# Side-chain substitutions in a minibinder against Acetobacter YjgF

The target is the translation initiation inhibitor YjgF from Acetobacter, or possibly one domain of it: MKDKTLTRNARSAASRPHVVQTMGGFVLEGLYAPQFRGMELADQCRAAFEEAVPLLEAHDLTLRDVSRIVCHIADADEFPASFPVFRQFFSTTSPGMTMMWLKNAPSSVPKIMIDLIINVPQDEELEAGAGF

The starting design is a minibinder of 89 residues: SIADMGFHDILLVYYPRFLEVIDESEEFSEEEKQIIKDAAKELVSKIKPPKAGEEIFEVNLSIKNFLLFYRGYDLLVKILKEEEEAANN

Predicted structure:
Amino acid sequence: MKDKTLTRNARSAASRPHVVQTMGGFVLEGLYAPQFRGMELADQCRAAFEEAVPLLEAHDLTLRDVSRIVCHIADADEFPASFPVFRQFFSTTSPGMTMMWLKNAPSSVPKIMIDLIINVPQDEELEAGAGF
Amino acid sequence: SIADMGFHDILLVYYPRFLEVIDESEEFSEEEKQIIKDAAKELVSKIKPPKAGEEIFEVNLSIKNFLLFYRGYDLLVKILKEEEEAANN
């Protein structure tokens, strides 16, 4: 059985983050710090969120549209240092958070990989004029 | 020493002390204390290593509740370090 999180982190480090259309919105897949080698996890996390902003803007989205943050964590001991980073970027919202930890991840993969699940305002909300 | 312990080890070893620290704290409301303790219970129940190889622990919390838990965790670590210093004197 393969370690899907390890494989995902390795695969994402070999490709660029990108937005995928889903039935209910978008997923921004494969966020990581492009120059992650030698960086602490918190710095990798910050760089990943900073990269997310222009990618979301290209689709008329912001971090406030995120409904769930999926973290693939290769360094469990360093992960708590990233908590202020999450507060910095999500201080006005409360998305769900899924944390998936890897055991024995090699240093050749990013310490943290992030996917953002993004709900697009549904047409019924726009048509109804709700929640402005 | 506390400084050499990782996040998961501190939670597993000091879970009962964590509950005491949170209950005795003046920093948190009663509602906040319950949220922190519930998050700690969730994490401790999920951190247990599986028997083999590659492991993925999935934990689902709101980010607000996780950040509140983090404040509680930081308080625990601070107190554990203070207790360690006192014991060494």

The site combines a target strand, running from Gly96 to Leu102, with a neighbouring helical surface rich in phenylalanine. The binder lays its own strand alongside, so that Phe57, Val59 and Leu61 make backbone hydrogen bonds with target Trp101, Met99 and Met97, respectively. Its third helix sets Ile63, Phe66, Leu67 and Tyr70 against the patch around target Phe79, Phe83 and Phe86, while Phe7 and His8 of its first helix meet target Ala76, Pro80 and Trp101.

All structures and binding effects described here, however plausible, are computed rather than measured. Each variant is built from and compared with the incumbent, the best design so far.

## Isoleucine 56 to glutamate

Changing isoleucine 56 to glutamate leaves predicted binding about the same. This strand residue keeps its contact with target Met100 and adds target Leu102, while binder Glu55 loses target Lys103. The exchange brings no net benefit, and the starting design remains the incumbent.

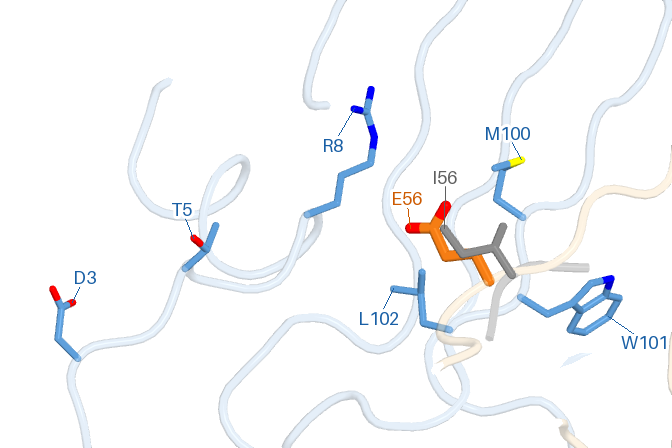
Isoleucine 56 to glutamate, with the old side chain in gray, the new in orange, and target residues including Met100, Trp101 and Leu102 in blue. The close-ups each come from a single predicted structure, whose polar contacts are dashed; the discussion ignores those that don't recur across predictions.

## Phenylalanine 57 to serine

The substitution of phenylalanine 57 to serine is predicted to be neutral and is not kept. Serine gives up the ring's packing against target Trp101 but preserves the backbone hydrogen bond to it, suggesting that the ring is dispensable. Binder Glu55 again loses target Lys103.

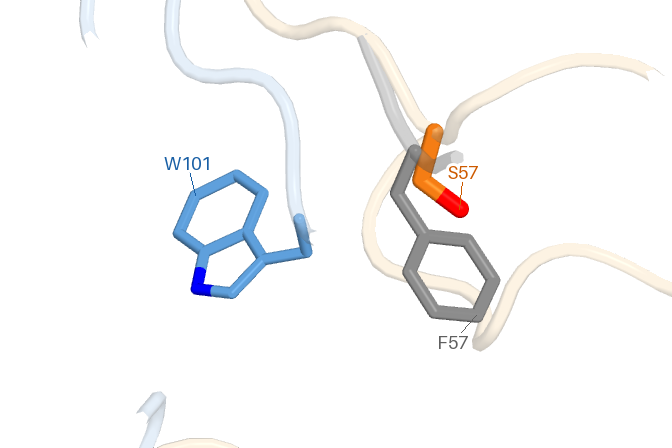
Phenylalanine 57 to serine, beside target Trp101.

## Tyrosine 70 to leucine

Changing tyrosine 70 to leucine is predicted to destabilize the complex, so the incumbent stands. In the third helix, tyrosine rests against target Pro80 and Phe83. A branched side chain may fit that surface less well than a flat ring, but the variant cannot be placed reliably, so its contacts are unknown.

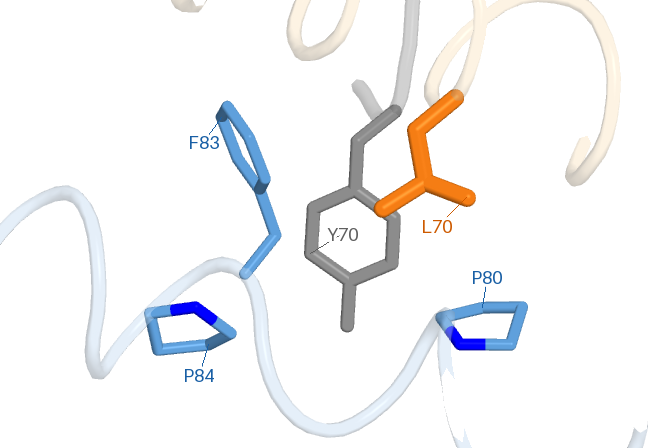
Tyrosine 70 to leucine, with target Pro80, Phe83 and Pro84.

## Lysine 64 to arginine

No appreciable change in predicted binding follows from lysine 64 to arginine. Both side chains are long and positively charged, and both only graze target Ser94 from the third helix. Lysine stays.

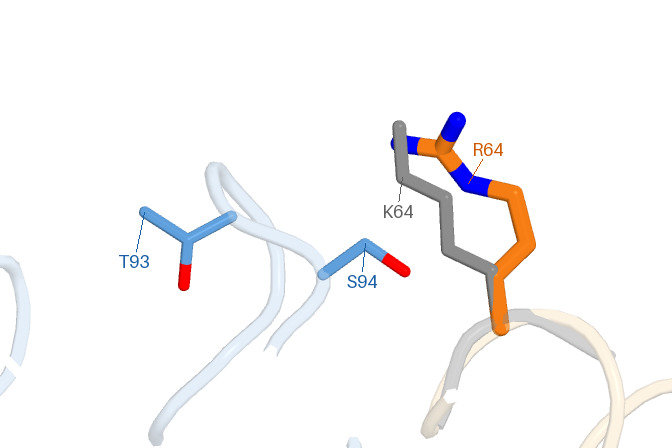
Lysine 64 to arginine, near target Thr93 and Ser94.

## Glutamate 54 to arginine

The charge reversal of glutamate 54 to arginine has little predicted effect and is set aside. The loop glutamate has no stable partner on the target, and arginine only brushes target Lys103. Contacts from binder Glu55 to target Lys103 and from binder Tyr70 to target Pro80 disappear without evident cost.

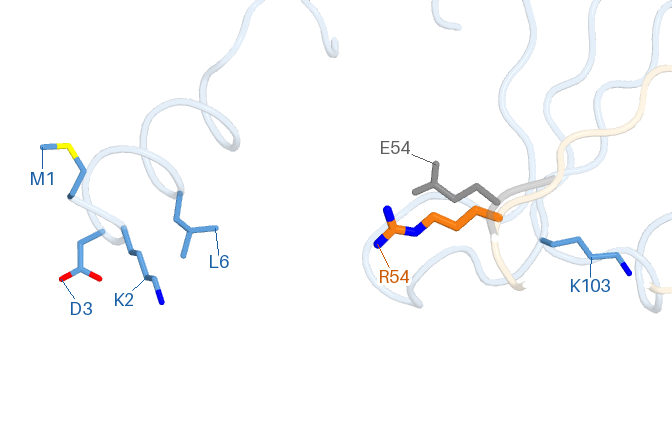
Glutamate 54 to arginine, with target Met1, Lys2, Asp3, Leu6 and Lys103.

## Glutamate 55 to aspartate

Shortening glutamate 55 to aspartate yields a variant predicted to bind much like the incumbent, which is retained. The loop residue trades packing against target Lys103 for a glancing contact with target Trp101. Binder Pro50 takes up the lysine contact, and binder Phe57 loses its backbone hydrogen bond to the tryptophan.

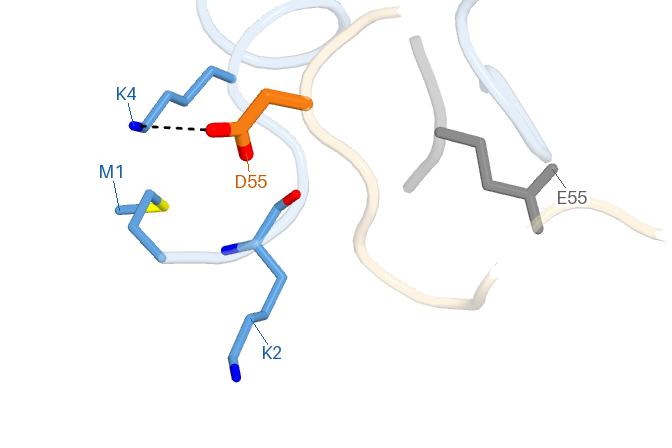
Glutamate 55 to aspartate, with the old binder laid onto the new pose and target Met1, Lys2 and Lys4 drawn.

## Glutamate 55 to glutamine

Predicted affinity holds steady on changing glutamate 55 to glutamine, and the substitution is not adopted. The neutral amide lies against target Lys103 as the acid does, which suggests that this contact owes little to charge.

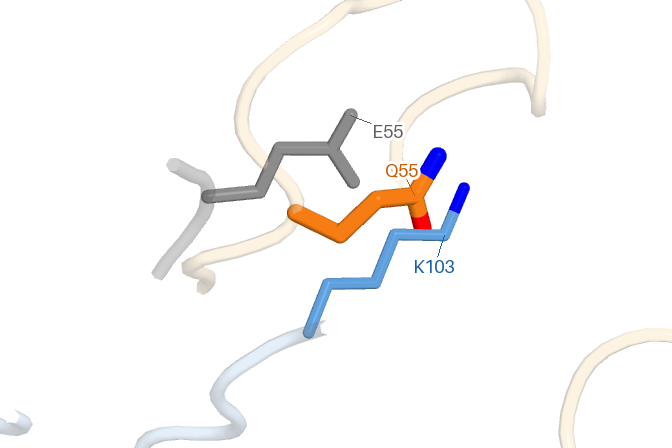
Glutamate 55 to glutamine, beside target Lys103.

## Phenylalanine 57 to tyrosine

Converting phenylalanine 57 to tyrosine brings neither a predicted gain nor a loss. The ring still meets target Trp101, although the backbone hydrogen bond to that residue is lost. Taken with the serine variant, this marks a tolerant position, and phenylalanine remains.

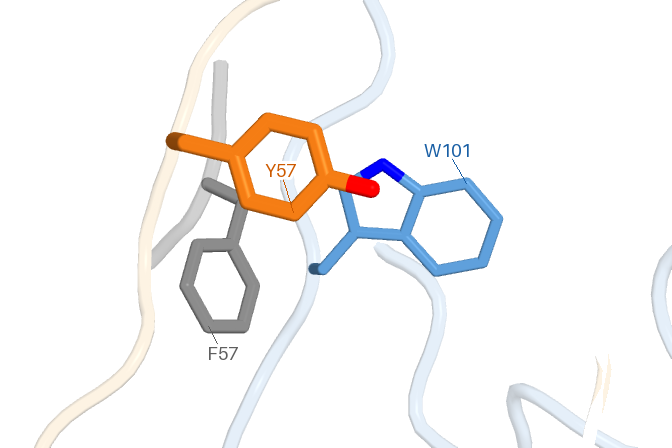
Phenylalanine 57 to tyrosine, beside target Trp101.

## Glycine 6 to isoleucine

With glycine 6 changed to isoleucine, the design is predicted to bind more weakly and is dropped. Glycine sits in the loop before the first helix, in marginal contact with target Asp77. Isoleucine may crowd this spot or restrict the backbone, though the variant's pose is too uncertain to show either.

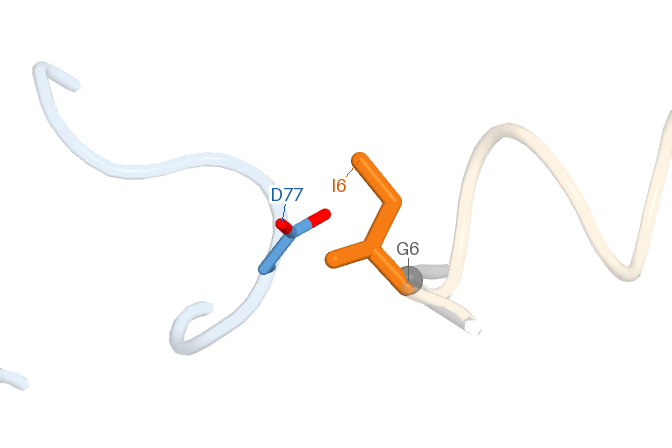
Glycine 6 to isoleucine near target Asp77, with the variant laid onto the earlier design's pose.

## Isoleucine 56 to phenylalanine

Changing isoleucine 56 to phenylalanine produces a large predicted gain, and this variant becomes the incumbent. Where isoleucine meets only target Met100, the ring covers target Met100 and Leu102, which project from the same face of their strand. Binder Pro50 also replaces Glu55 in packing against target Lys103.

Glutamate at position 56 reaches the same pair without benefit, so reach alone is an unlikely explanation. More probably, a broad nonpolar ring suits these hydrophobic side chains, whereas a carboxylate pays a price for leaving water.

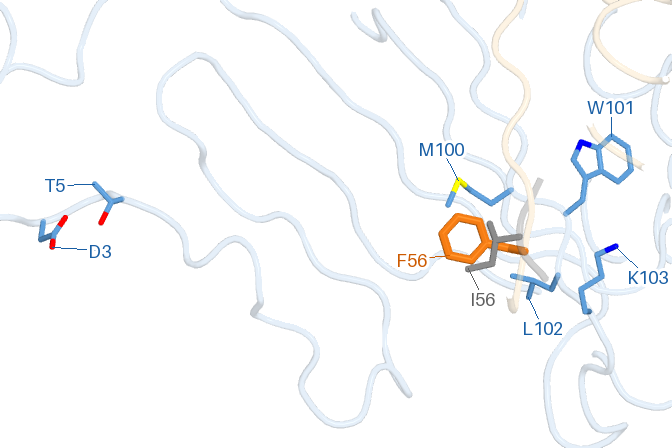
Isoleucine 56 to phenylalanine, with target Met100, Trp101, Leu102 and Lys103.

## Asparagine 60 to isoleucine

A large predicted loss follows the substitution of asparagine 60 to isoleucine, which is rejected. From the binder's strand, asparagine both hydrogen-bonds to and packs against target Thr98. Isoleucine has no polar side-chain group and only skims target Met97 and Thr98, while binder Ile63 loses target Phe90. These contacts alone cannot separate the cost of removing the amide from that of introducing a bulky, branched group.

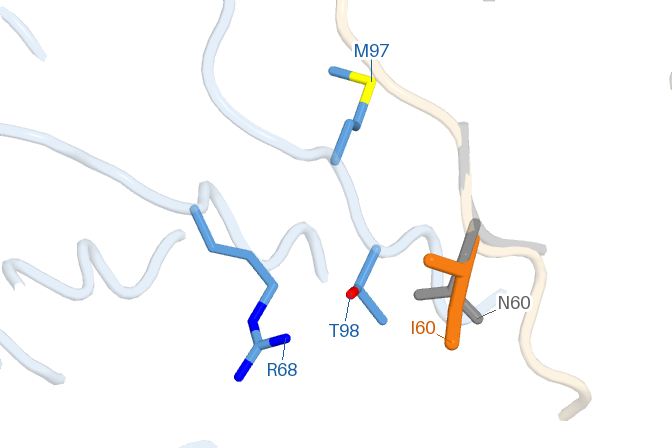
Asparagine 60 to isoleucine, with target Arg68, Met97 and Thr98.

## Valine 59 to leucine

Enlarging valine 59 to leucine is predicted to destabilize the complex, and valine is kept. Leucine preserves the backbone hydrogen bond and packing with target Met99 and even adds target Trp101, so the contacts do not explain the loss. One possibility is that valine's compact shape and preference for strands suit this central position.

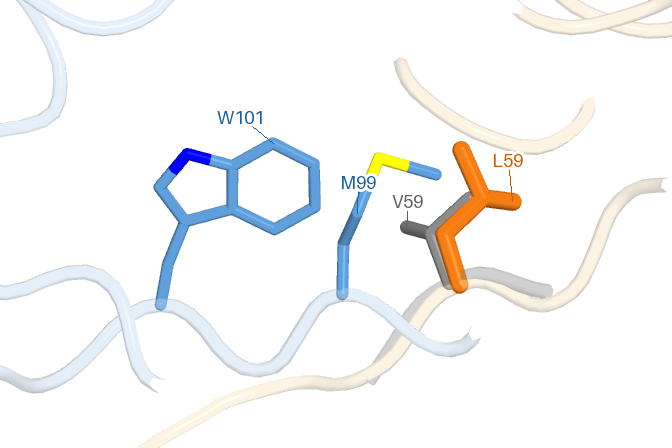
Valine 59 to leucine, with target Met99 and Trp101.

## Proline 50 to phenylalanine

The variant carrying proline 50 to phenylalanine is predicted to bind far more tightly and becomes the incumbent, retaining Phe56. Proline, in the second helix, touches only target Lys103. Phenylalanine spreads across target Trp101, Leu102 and Lys103 and makes a backbone hydrogen bond to the lysine.

Elsewhere, binder Glu54 gains a backbone hydrogen bond to target Lys103 as binder Glu55 loses one, and binder Lys64 gains one to target Ser94. Binder Phe56 and Ile63 release target Leu102 and Phe90, respectively. The gain plausibly reflects wider nonpolar coverage at the end of the target strand, perhaps helped by freeing the backbone from proline's constraint.

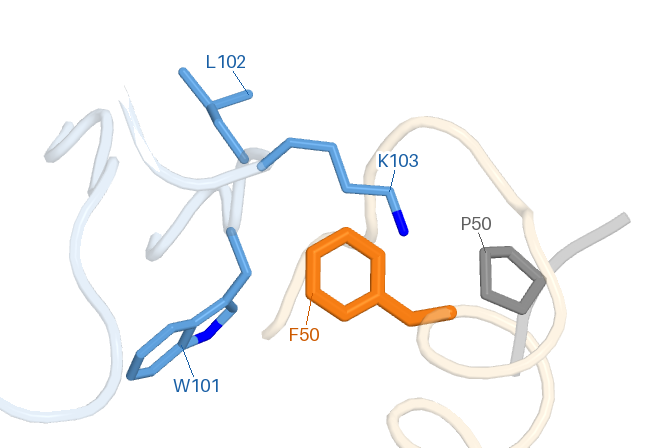
Proline 50 to phenylalanine, with target Trp101, Leu102 and Lys103.

## Tyrosine 70 to alanine

Trimming tyrosine 70 to alanine is predicted to stabilize the complex, and Ala70 joins Phe50 and Phe56 in the incumbent. Alanine maintains the contact with target Phe83, while binder Phe7 gains target Phe79 and binder Ile63 gains target Phe90 and Ser94. A small side chain may let the helices settle more closely. Leucine's predicted loss here could then reflect awkward bulk, although that variant belongs to an earlier background.

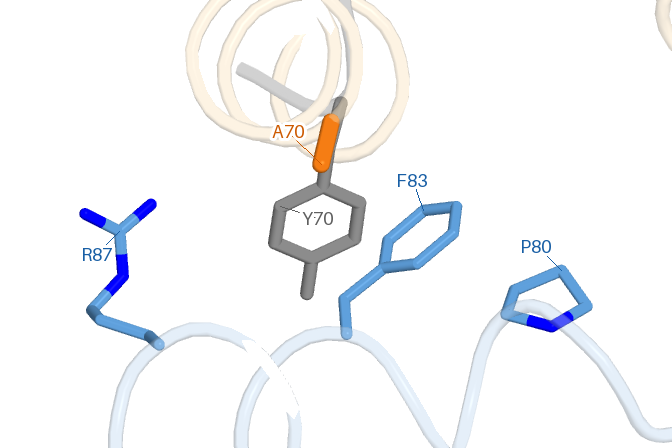
Tyrosine 70 to alanine, with target Pro80, Phe83 and Arg87.

## Leucine 43 to methionine

Changing leucine 43 to methionine makes little difference to predicted binding and is not carried forward. In the second helix, methionine turns a faint contact with target Trp101 into fuller packing, and binder Phe7 gains target Phe83. The cost of ordering a flexible side chain may offset these additions.

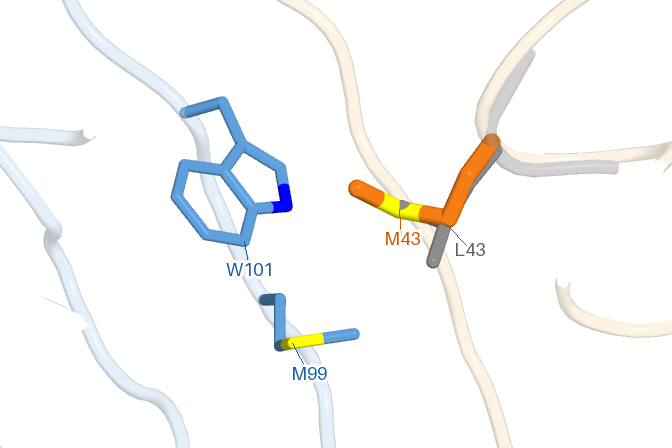
Leucine 43 to methionine, with target Met99 and Trp101.

## Asparagine 60 to alanine

Reducing asparagine 60 to alanine is predicted to be roughly neutral, leaving the incumbent in place. Alanine forfeits the hydrogen bond to target Thr98 and only grazes target Arg68, Met97 and Thr98, while binder Ile63 loses target Phe90. The isoleucine variant shares these losses, so its large penalty more likely arises from bulk or branching than from the missing bond, allowing for the different incumbents.

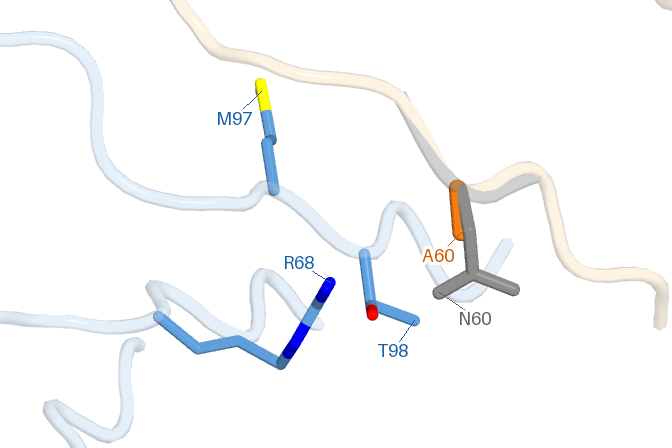
Asparagine 60 to alanine, with target Arg68, Met97 and Thr98.

## Phenylalanine 7 to histidine

The modelled complex is about as stable after changing phenylalanine 7 to histidine, and phenylalanine stays. Histidine keeps target Pro80 and Trp101, loses target Phe79 and adds a backbone hydrogen bond to target Asp77. Binder Leu43 also comes against target Trp101, and the changes appear to balance.

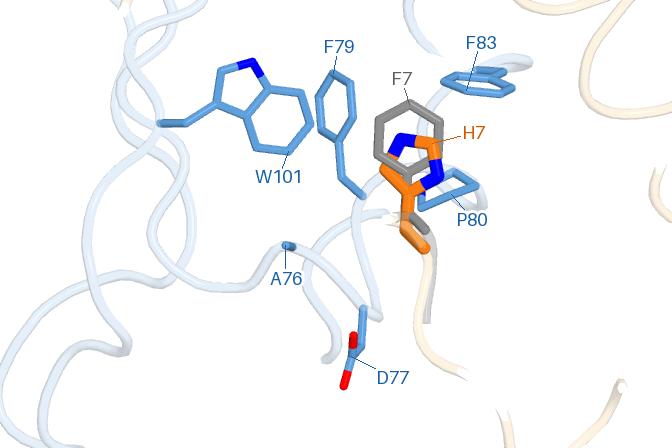
Phenylalanine 7 to histidine, with target Asp77, Phe79, Pro80 and Trp101.

## Glutamate 58 to aspartate

Shortening glutamate 58 to aspartate leaves predicted affinity essentially unchanged and is not adopted. Glutamate lies across target Thr98 and Met100, whereas aspartate reaches only the methionine. The threonine contact therefore seems to contribute little from this strand position.

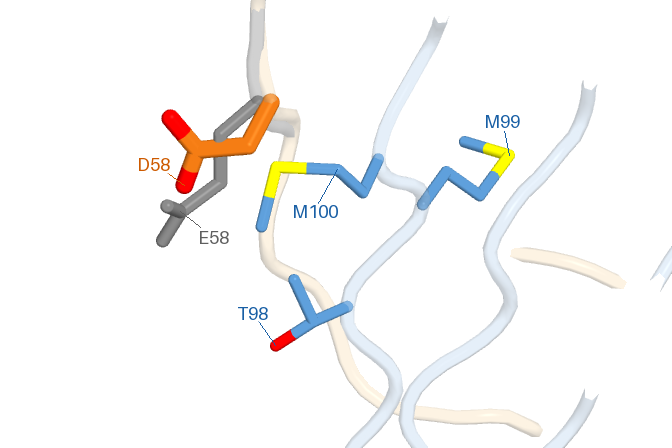
Glutamate 58 to aspartate, with target Thr98, Met99 and Met100.

## The resulting design and the target's preferences

The best design overall combines isoleucine 56 to phenylalanine, proline 50 to phenylalanine and tyrosine 70 to alanine. It is predicted to bind far more tightly than the starting design, through a confidently modelled interface.

Its sequence is: SIADMGFHDILLVYYPRFLEVIDESEEFSEEEKQIIKDAAKELVSKIKPFKAGEEFFEVNLSIKNFLLFARGYDLLVKILKEEEEAANN

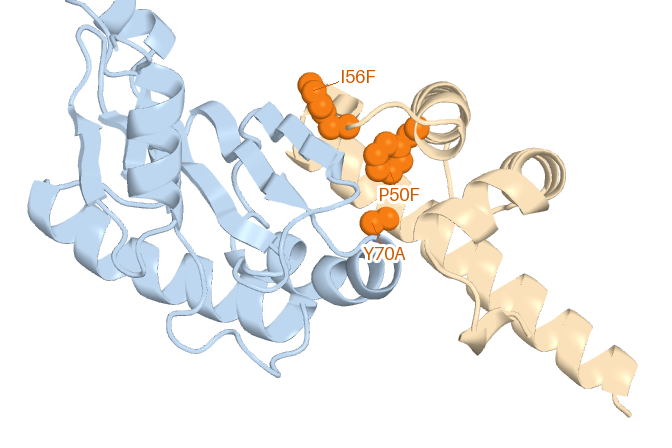
The whole final complex, with the target in pale blue, the binder in pale orange and the substituted side chains Phe50, Phe56 and Ala70 as orange spheres.

The predictions favor a binder that pairs with the target strand and covers the nonpolar surface around it. Binder Phe57, Val59 and Leu61 supply backbone hydrogen bonds to target Trp101, Met99 and Met97, and binder Ile63 continues the series to target Pro95. The hydrophobic face formed by binder Ile63, Phe66, Leu67, Ala70 and Tyr73 covers the target's phenylalanine-rich patch, with binder Phe7 and His8 against target Trp101. Several of these positions are never varied, so their roles rest on modelled contacts alone.

The clearest predicted preferences in the binder are for phenylalanine at positions 50 and 56, over target Met100 to Lys103, and for a small residue at position 70, opposite target Phe83. Position 59 favors valine, and position 60 accepts asparagine or alanine. The substitutions tried at positions 7, 43, 54, 55, 57, 58 and 64 matter little. The predictions argue against isoleucine at position 60 above all, and also against leucine at 59 or 70 and isoleucine in place of Gly6. Added hydrophobic bulk thus appears to pay at the end of the target strand, while the middle of the pairing favors compact side chains.